# Substitutions in a minibinder against a SpoU-type methyltransferase

The target is a tRNA/rRNA methyltransferase SpoU type domain-containing protein from Lentisphaerota, and the sequence used may be one domain of it. The site is mainly helical, with adjoining loops and strand, and mixes hydrophobic side chains with asparagines and basic residues.

Target sequence: MQEGDRTTPVSSAVLPVVVVLDSLRSAFNVGNIFRLAEATRVERIVTCGCTATPPHPKLAKTARGCDASVPCRHVDTAAVALDELHQQGYAVYGVETAATAEVIWKAAWRLPAAIVFGNEALGISHEALARCDGFVRLPCFGTKNSINVGNCAAVVLYQVLGQWLAGREV

Starting binder, 63 residues: MLSDEIKRAFARLFVDMNVDFWEEAKKEDPGLDEADYIERAMEQLIPEDMFEFVREEYRKYRQ

Here is the predicted structure of the unmutated complex.
């Protein structure tokens, strides 16, 4: 139990993860990521670059109201966002398709974490890649599969949630 | 290790999201089968021990 007054927010159900969306093209995928963030109770979403940010009509169609409940902040570039998160003590992980990245279901997350999802076509920006402390991978479906970043987010967020819940019993 | 409760919660959301993804995808590919779409997404992304949870939740979704 936290000592004293409420100088540190205590939401025992909040997953200590920030989702960083580096220039996602599809507002529909962003909306589904809001659903995932609400379901796993991540701290917040940070949208960067051209990523659709609430309020946004196309995002709202798939967010199913979660765009109103999940804290969200827009930052001009992922590099700026990740520098701020490093200063706040977050370990930064990029979700990559490269063969050298570690397979997601074997990842050992350091928490609190910032997890970066990149542009459906271009991946994570070079500047953001330079700021990642580690990388995890999932296969991405096909070249026209902007929908697949939502599935990637689902797998990643539920895996880190599983680790966090197991660790809380210690 | 994810508990069975968390695995079911994931599977349920995974199915719900992928039905939405399929509905969007079939607008450009009308012959795209929903079950095949979800099976393919599942087989490519998630570990084998999750497959039956996803299949069970999909069957419930369509009852």
């Amino acid at each position: 139990m936290q000592e004293g007054d409420r100088t540190t927010p205590v939401s025992s159900a909040v997953l200590p993860v920030v989702v960083v969306l580096d220039s996602l093209r599809s507002a529909f995928n962003v909306g589904n990521i809001f659903r995932l963030a609400e379901a796993t109770r991540v701290e917040r979403i940070v949208t960067c670059g051209c990523t659709a940010t609430p309020p946004h009509p196309k995002l709202a169609k798939t967010a199913r109201g979660c765009d109103a409940s999940v804290p969200c902040r827009h930052v001009d570039t992922a590099a700026v966002a990740l520098d701020e998160l490093h200063q706040q003590g977050y370990a930064v992980y990029g979700v990559e398709t490269a063969a050298t990245a570690e397979v997601i279901w074997k990842a050992a997350w350091r928490l609190p974490a910032a997890i970066v999802f990149g542009n459906e076509a271009l991946g994570i920006s070079h500047e953001a890649l330079a700021r990642c402390d580690g990388f995890v991978r999932l296969p991405c479906f096909g070249t026209k599969n902007s929908i697949n970043v939502g599935n990637c987010a689902a797998v990643v967020l539920y895996q880190v949630l599983g680790q966090w819940l197991a660790g809380r019993e210690v | 290790m994810l508990s069975d409760e968390i695995k079911r919660a994931f599977a349920r959301l995974f199915v719900d999201m992928n039905v939405d993804f399929w509905e969007e995808a079939k607008k450009e590919d009308p012959g795209l089968d929903e079950a095949d779409y979800i099976e393919r997404a599942m087989e490519q992304l998630i570990p084998e021990d999750m497959f039956e949870f996803v299949r069970e939740e999909y069957r419930k979704y369509r009852q």

All structures and binding effects here are computed predictions, and none is measured.

The binder has three helices, and the first makes most of the starting contacts. Each candidate is built on the working design, the best so far, and compared with it.

## Met1 to Phe, Met50 to Trp

Due to Met1 to Phe and Met50 to Trp, the predicted interaction is reinforced. Neither methionine has a steady target contact. Phe1 only grazes target Gln159 and Ala166, while Trp50, in helix 3, rests against target Trp105. The indole plausibly adds buried surface, though the substitutions are not separated. Both enter the working design.

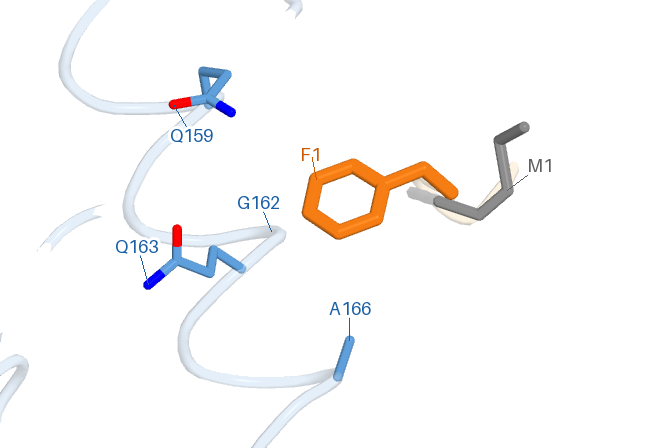
Met1 to Phe near target Gln159, Gly162, Gln163 and Ala166, with the old side chain gray, the new one orange and target residues blue. The close-ups each come from a single predicted structure, whose polar contacts are dashed; the text follows the consensus of the predictions, so the two can differ.

## Ile6 to Gln, Asn18 to Ser

Under Ile6 to Gln and Asn18 to Ser, modelled binding is worse. In helix 1, Ile6 lies against target Leu165, which Gln6 merely brushes. Asn18 hydrogen-bonds to target Asn151, and the shorter serine loses that bond, a possible source of the decline. Neither is kept.

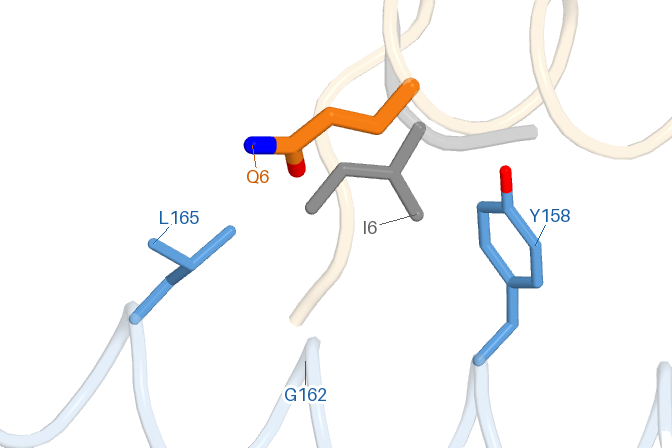
Ile6 to Gln beside target Tyr158, Gly162 and Leu165.

## Met17 to Tyr, Phe21 to Leu

With Met17 to Tyr and Phe21 to Leu, the binder is expected to bind less avidly. Tyr17 gains hydrogen bonds to target Asn29 and Asn148 but gives up methionine's contact with target Leu36. Leu21 keeps target Phe28 while losing Asn32, Asn148 and Asn151. The new polar bonds apparently do not offset the other changes, and the pair is dropped.

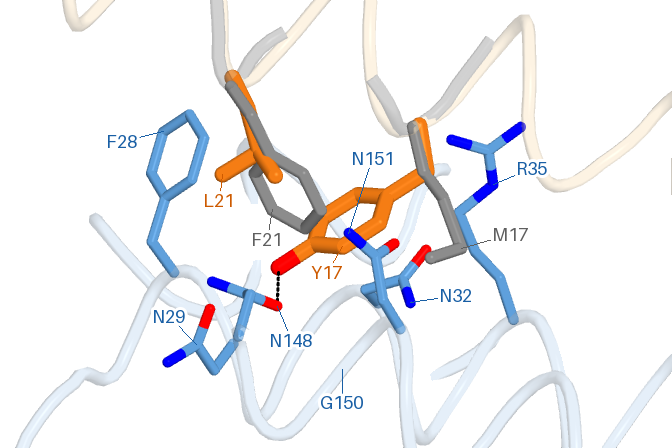
Met17 to Tyr and Phe21 to Leu among target Phe28, Asn29, Asn32, Asn148 and Asn151.

## Ala41 to His

Judged against the working design, the Ala41 to His variant's predicted hold is neither firmer nor looser. Ala41, in helix 2, skims target Asn151, and histidine makes a backbone hydrogen bond with it. Binder Phe21 meanwhile loses that same asparagine, so gains and losses may cancel. Ala41 stays.

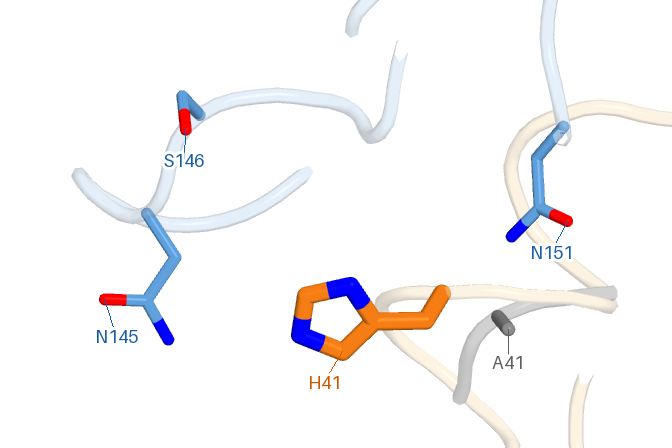
Ala41 to His near target Asn145, Ser146 and Asn151.

## Phe10 to Leu, Trp50 to Met

Phe10 to Leu with Trp50 to Met leaves the predicted hold far looser, with no reliable bound arrangement. Phe10 had covered target Ala154, Val155 and Tyr158, and Trp50 had met target Trp105. Since the starting binder docks with Met50, suspicion falls on leucine underfilling the hydrophobic patch. Both aromatics stay.

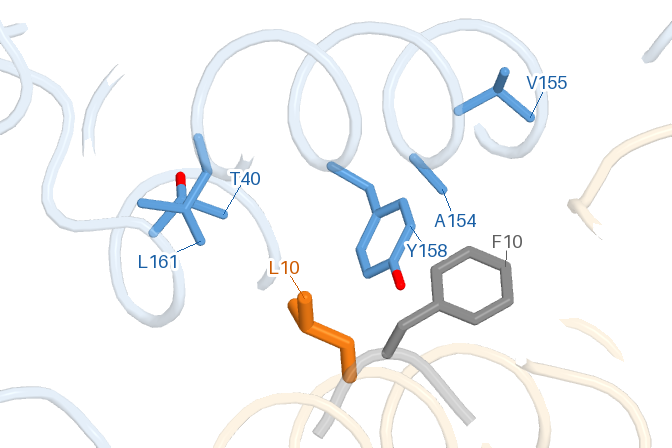
Phe10 to Leu by target Ala154, Val155 and Tyr158.

## Asp20 to Tyr, Pro47 to Val

Due to Asp20 to Tyr and Pro47 to Val, the computed interaction is undermined. Tyr20 touches target Phe28 and Thr62 but cannot form aspartate's salt bridge with target Arg64. In the loop, Val47 meets target Trp105 as proline does. The missing charge is a likely cost, and neither substitution is adopted.

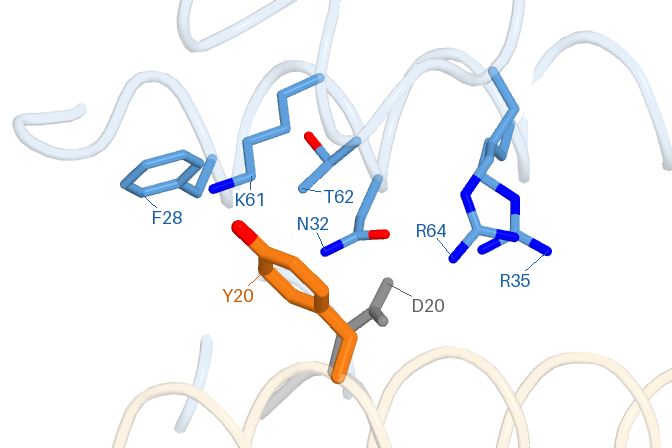
Asp20 to Tyr near target Phe28, Thr62 and Arg64.

## Phe14 to Asn, Met17 to Tyr

Under Phe14 to Asn and Met17 to Tyr, predicted binding is much worse, and the binder cannot be placed with confidence. Phe14 had leaned on target Asn151, and Met17 on target Asn32, Leu36 and Gly150. Making both more polar probably weakens the hydrophobic face of helix 1. The candidate is set aside.

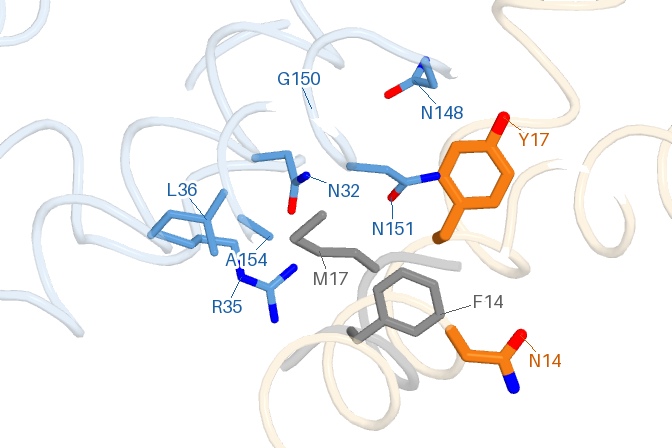
Phe14 to Asn and Met17 to Tyr near target Asn32, Leu36, Gly150 and Asn151.

## Asp16 to Tyr, Gln44 to Met

With Asp16 to Tyr and Gln44 to Met, the binder is predicted to bind less avidly. Asp16's salt bridge to target Arg35 becomes a glancing tyrosine contact. Met44 settles against target Ile147, where glutamine only skirts Pro139, Phe141 and Ser146. That gain seemingly fails to repay the lost ion pair, and both are dropped.

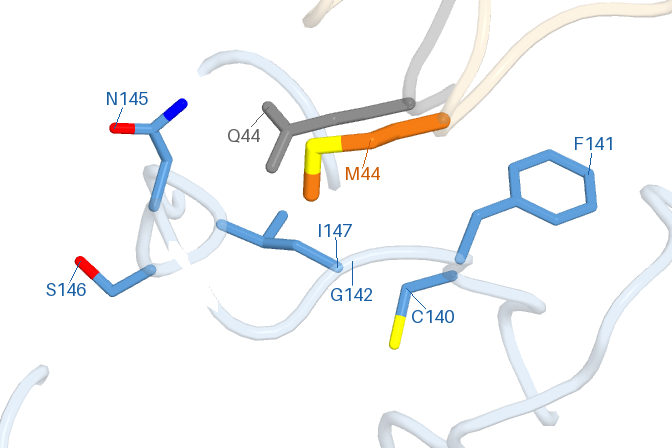
Gln44 to Met beside target Phe141, Ser146 and Ile147.

## Met17 to Arg, Asp20 to Asn, Phe21 to Ile

Judged against the working design, the variant with Met17 to Arg, Asp20 to Asn and Phe21 to Ile has a far looser modelled hold. No dependable complex emerges. The substitutions put a positive charge where methionine met target Leu36, neutralize the partner of target Arg64 and remove a ring from target Phe28. Any could contribute, and none is kept.

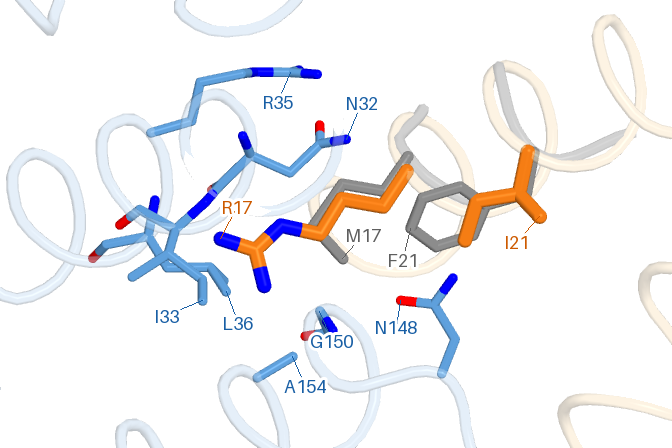
Met17 to Arg and Phe21 to Ile, laid onto the earlier design's pose, near target Asn32, Arg35 and Leu36.

## Phe14 to Leu, Met17 to Leu, Asp20 to Glu

Together, Phe14 to Leu, Met17 to Leu and Asp20 to Glu leave the predicted hold much looser. The original side chains met target Asn151, Leu36 and Arg64, respectively, but the new contacts are too uncertain to read. Charge and hydrophobic character are preserved, so shape may matter along this helix. The working design is unchanged.

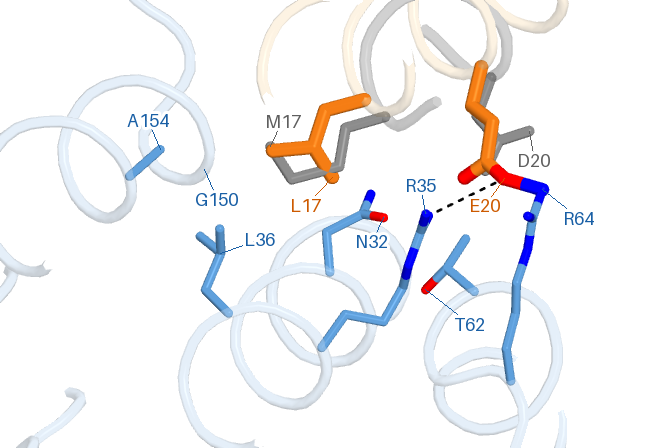
Met17 to Leu and Asp20 to Glu near target Asn32, Leu36 and Arg64.

## Phe1 to His, Met17 to Ile

With Phe1 to His and Met17 to Ile, the predicted interaction is essentially undisturbed. His1 loses phenylalanine's faint contacts. Ile17 keeps target Asn32 but not Leu36 or Gly150, while binder Ile6 picks up target Leu161. Methionine is evidently not indispensable at position 17, but the candidate is not adopted.

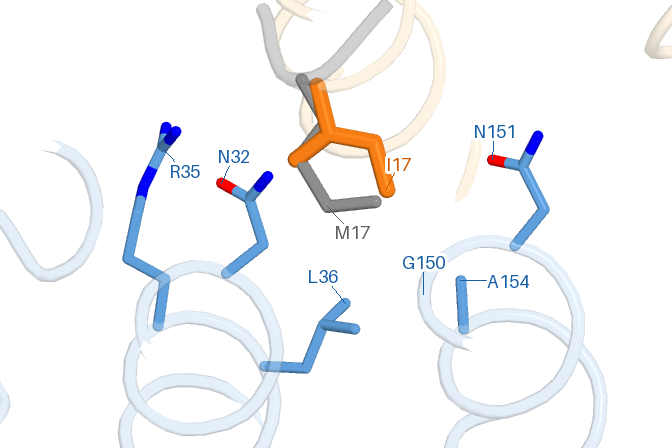
Met17 to Ile by target Asn32, Leu36 and Gly150.

## Glu24 to Tyr

Under Glu24 to Tyr, computed binding is better. Glutamate at this helix 1 position touches only target Phe28, whereas tyrosine also reaches target Lys61 and Thr62. Its broad ring probably suits both the phenyl group and lysine's aliphatic stem. The gain comes despite binder Phe21 losing target Asn148 and Asn151. Tyr24 joins the working design.

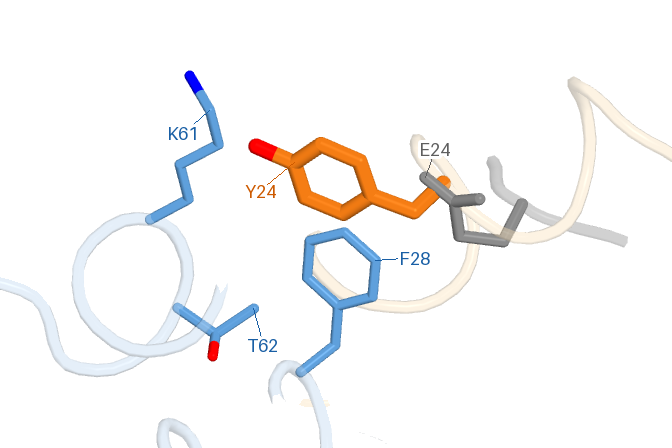
Glu24 to Tyr with target Phe28, Lys61 and Thr62.

## Ile6 to Gln, Phe51 to Lys

With Ile6 to Gln and Phe51 to Lys, the binder is expected to bind more avidly. Position 6 only brushes target Tyr158 and Leu165 with either side chain, and position 51, in helix 3, has no steady contact. These contacts do not explain the gain, though binder Leu2 and Trp50 now reach target Tyr158. Gln6 also appeared in a weaker candidate, so its effect may depend on context. Both are carried forward.

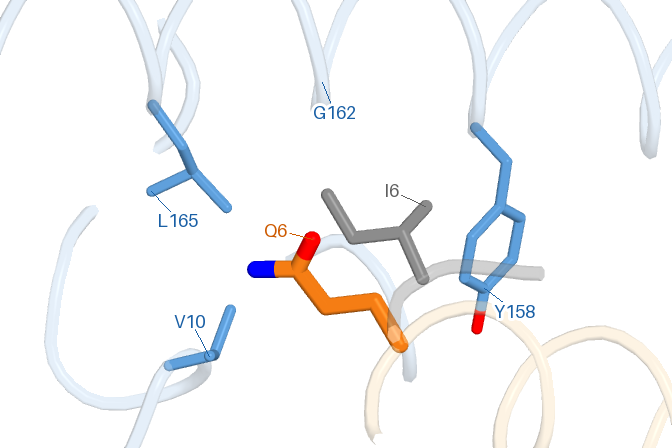
Ile6 to Gln near target Tyr158, Gly162 and Leu165.

## Phe10 to Leu, Ala41 to Leu

Judged against the working design, the variant with Phe10 to Leu and Ala41 to Leu has a far looser predicted hold and no trustworthy placement. Leucine again replaces the ring over target Ala154, Val155 and Tyr158. Leu41 might crowd target Asn151, but histidine was tolerated there, which points toward position 10. Neither is kept.

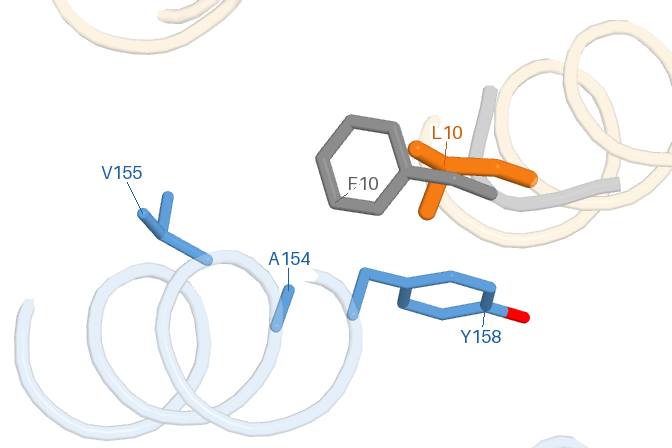
Phe10 to Leu facing target Ala154, Val155 and Tyr158.

## Phe1 to Met, Asp20 to Glu, Phe21 to Met

The combination of Phe1 to Met, Asp20 to Glu and Phe21 to Met leaves the modelled hold tighter. Met1 gives up most of phenylalanine's contact with target Gly162 and Gln163. Glu20 keeps the salt bridge to target Arg64, loses the one to Arg35 and adds contact with Thr62. Met21 retains target Phe28 but not Asn29, and binder Asp16 now also pairs with target Arg64.

The rearranged charges may help, although Glu20 was earlier part of a much weaker candidate and cannot take sole credit. All three enter the working design.

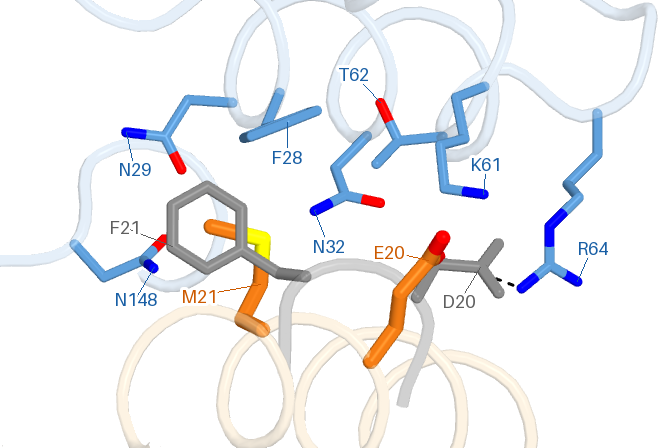
Asp20 to Glu and Phe21 to Met near target Phe28, Thr62 and Arg64.

## Met1 to Trp, Met17 to Phe, Leu45 to Val

Due to Met1 to Trp, Met17 to Phe and Leu45 to Val, the predicted interaction is severely undermined. Trp1 moves from target Gly162 to Gln163. Phe17 adds target Arg35 to Asn32 and Leu36, while binder Leu13 loses Leu36. In helix 2, Val45 keeps target Leu138 but trades Asn151 and Cys152 for Val155. Crowding at 17 and reduced reach at 45 are both plausible causes. All are discarded.

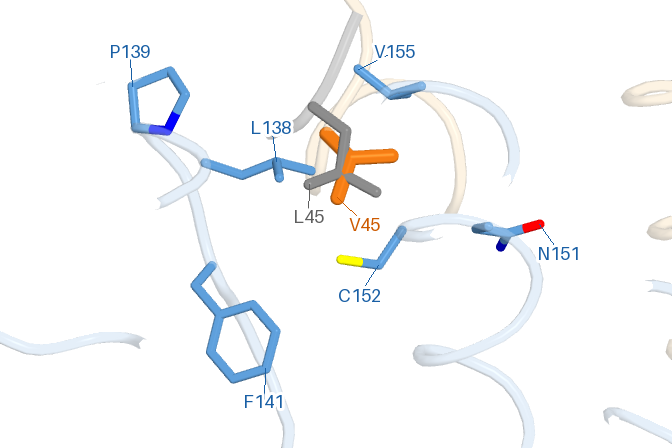
Leu45 to Val among target Leu138, Asn151, Cys152 and Val155.

## Leu2 to Glu, Phe10 to Trp, Arg40 to Gln

Under Leu2 to Glu, Phe10 to Trp and Arg40 to Gln, modelled binding is far worse, with no well-defined complex. Leu2 had rested on target Tyr158 and Gly162, Phe10 on target Ala154 and Tyr158, and Arg40 had no steady partner. A charge at position 2 or an oversized ring at 10 could spoil this hydrophobic patch. None is retained.

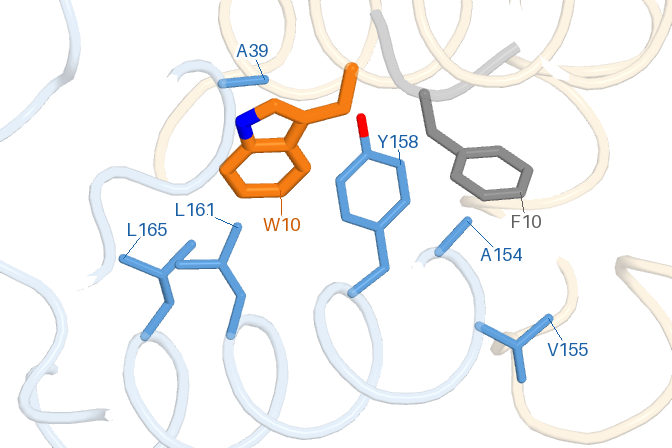
Phe10 to Trp by target Ala154, Val155 and Tyr158.

## Asp4 to Glu

With Asp4 to Glu, the binder is expected to bind about as before. Neither acid makes steady target contact from this helix 1 position, so the extra methylene presumably has little to act on. Asp4 stays.

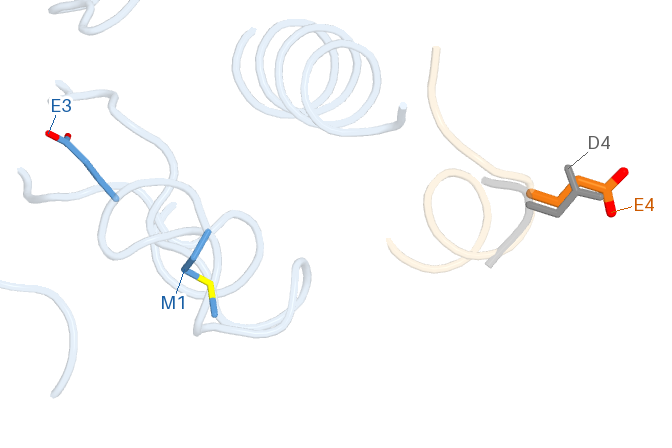
Binder Asp4 to Glu, with target Met1 and Glu3.

## Leu2 to Ile, Asp29 to Asn

Judged against the working design, the variant with Leu2 to Ile and Asp29 to Asn has a looser predicted hold. Ile2 keeps target Tyr158 but loses Gly162, perhaps because it branches closer to the backbone. Binder loop position 29 has no steady contact either way, though its charge could matter indirectly. Both are dropped.

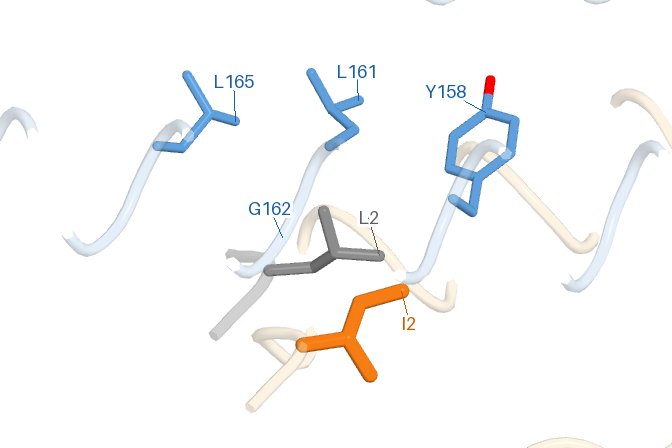
Leu2 to Ile near target Tyr158 and Gly162.

## What this target wants from a binder

The best design overall carries Gln6, Glu20, Met21, Tyr24, Trp50 and Lys51. Its modelled interface is confident, and it is predicted to bind far better than the start.

Final sequence: MLSDEQKRAFARLFVDMNVEMWEYAKKEDPGLDEADYIERAMEQLIPEDWKEFVREEYRKYRQ

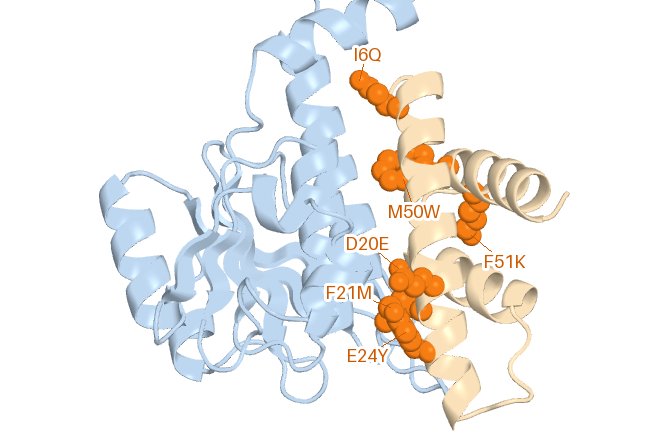
The final complex, with the target pale blue, the binder pale orange and side chains that differ from the start as orange spheres.

The predictions favor hydrophobic cover for target Ala154, Val155 and Tyr158, supplied by binder Leu2, Phe10 and Trp50, with binder Leu45 reaching target Leu138 and Cys152. Along helix 1, they favor Leu13 and Met17 at target Leu36, and Phe14 and a hydrogen-bonding Asn18 at target Asn151. Acids at binder positions 16 and 20 complement target Arg35 and Arg64. Binder Met21 and Tyr24 meet target Phe28, and the tyrosine is the only gain isolated to a single substitution.

The predictions argue against replacing binder Phe10 or Phe14, removing either acid, shortening Asn18 or Leu45, or putting an aromatic or arginine at position 17. These cautions are inferences, since each comes from candidates with several substitutions.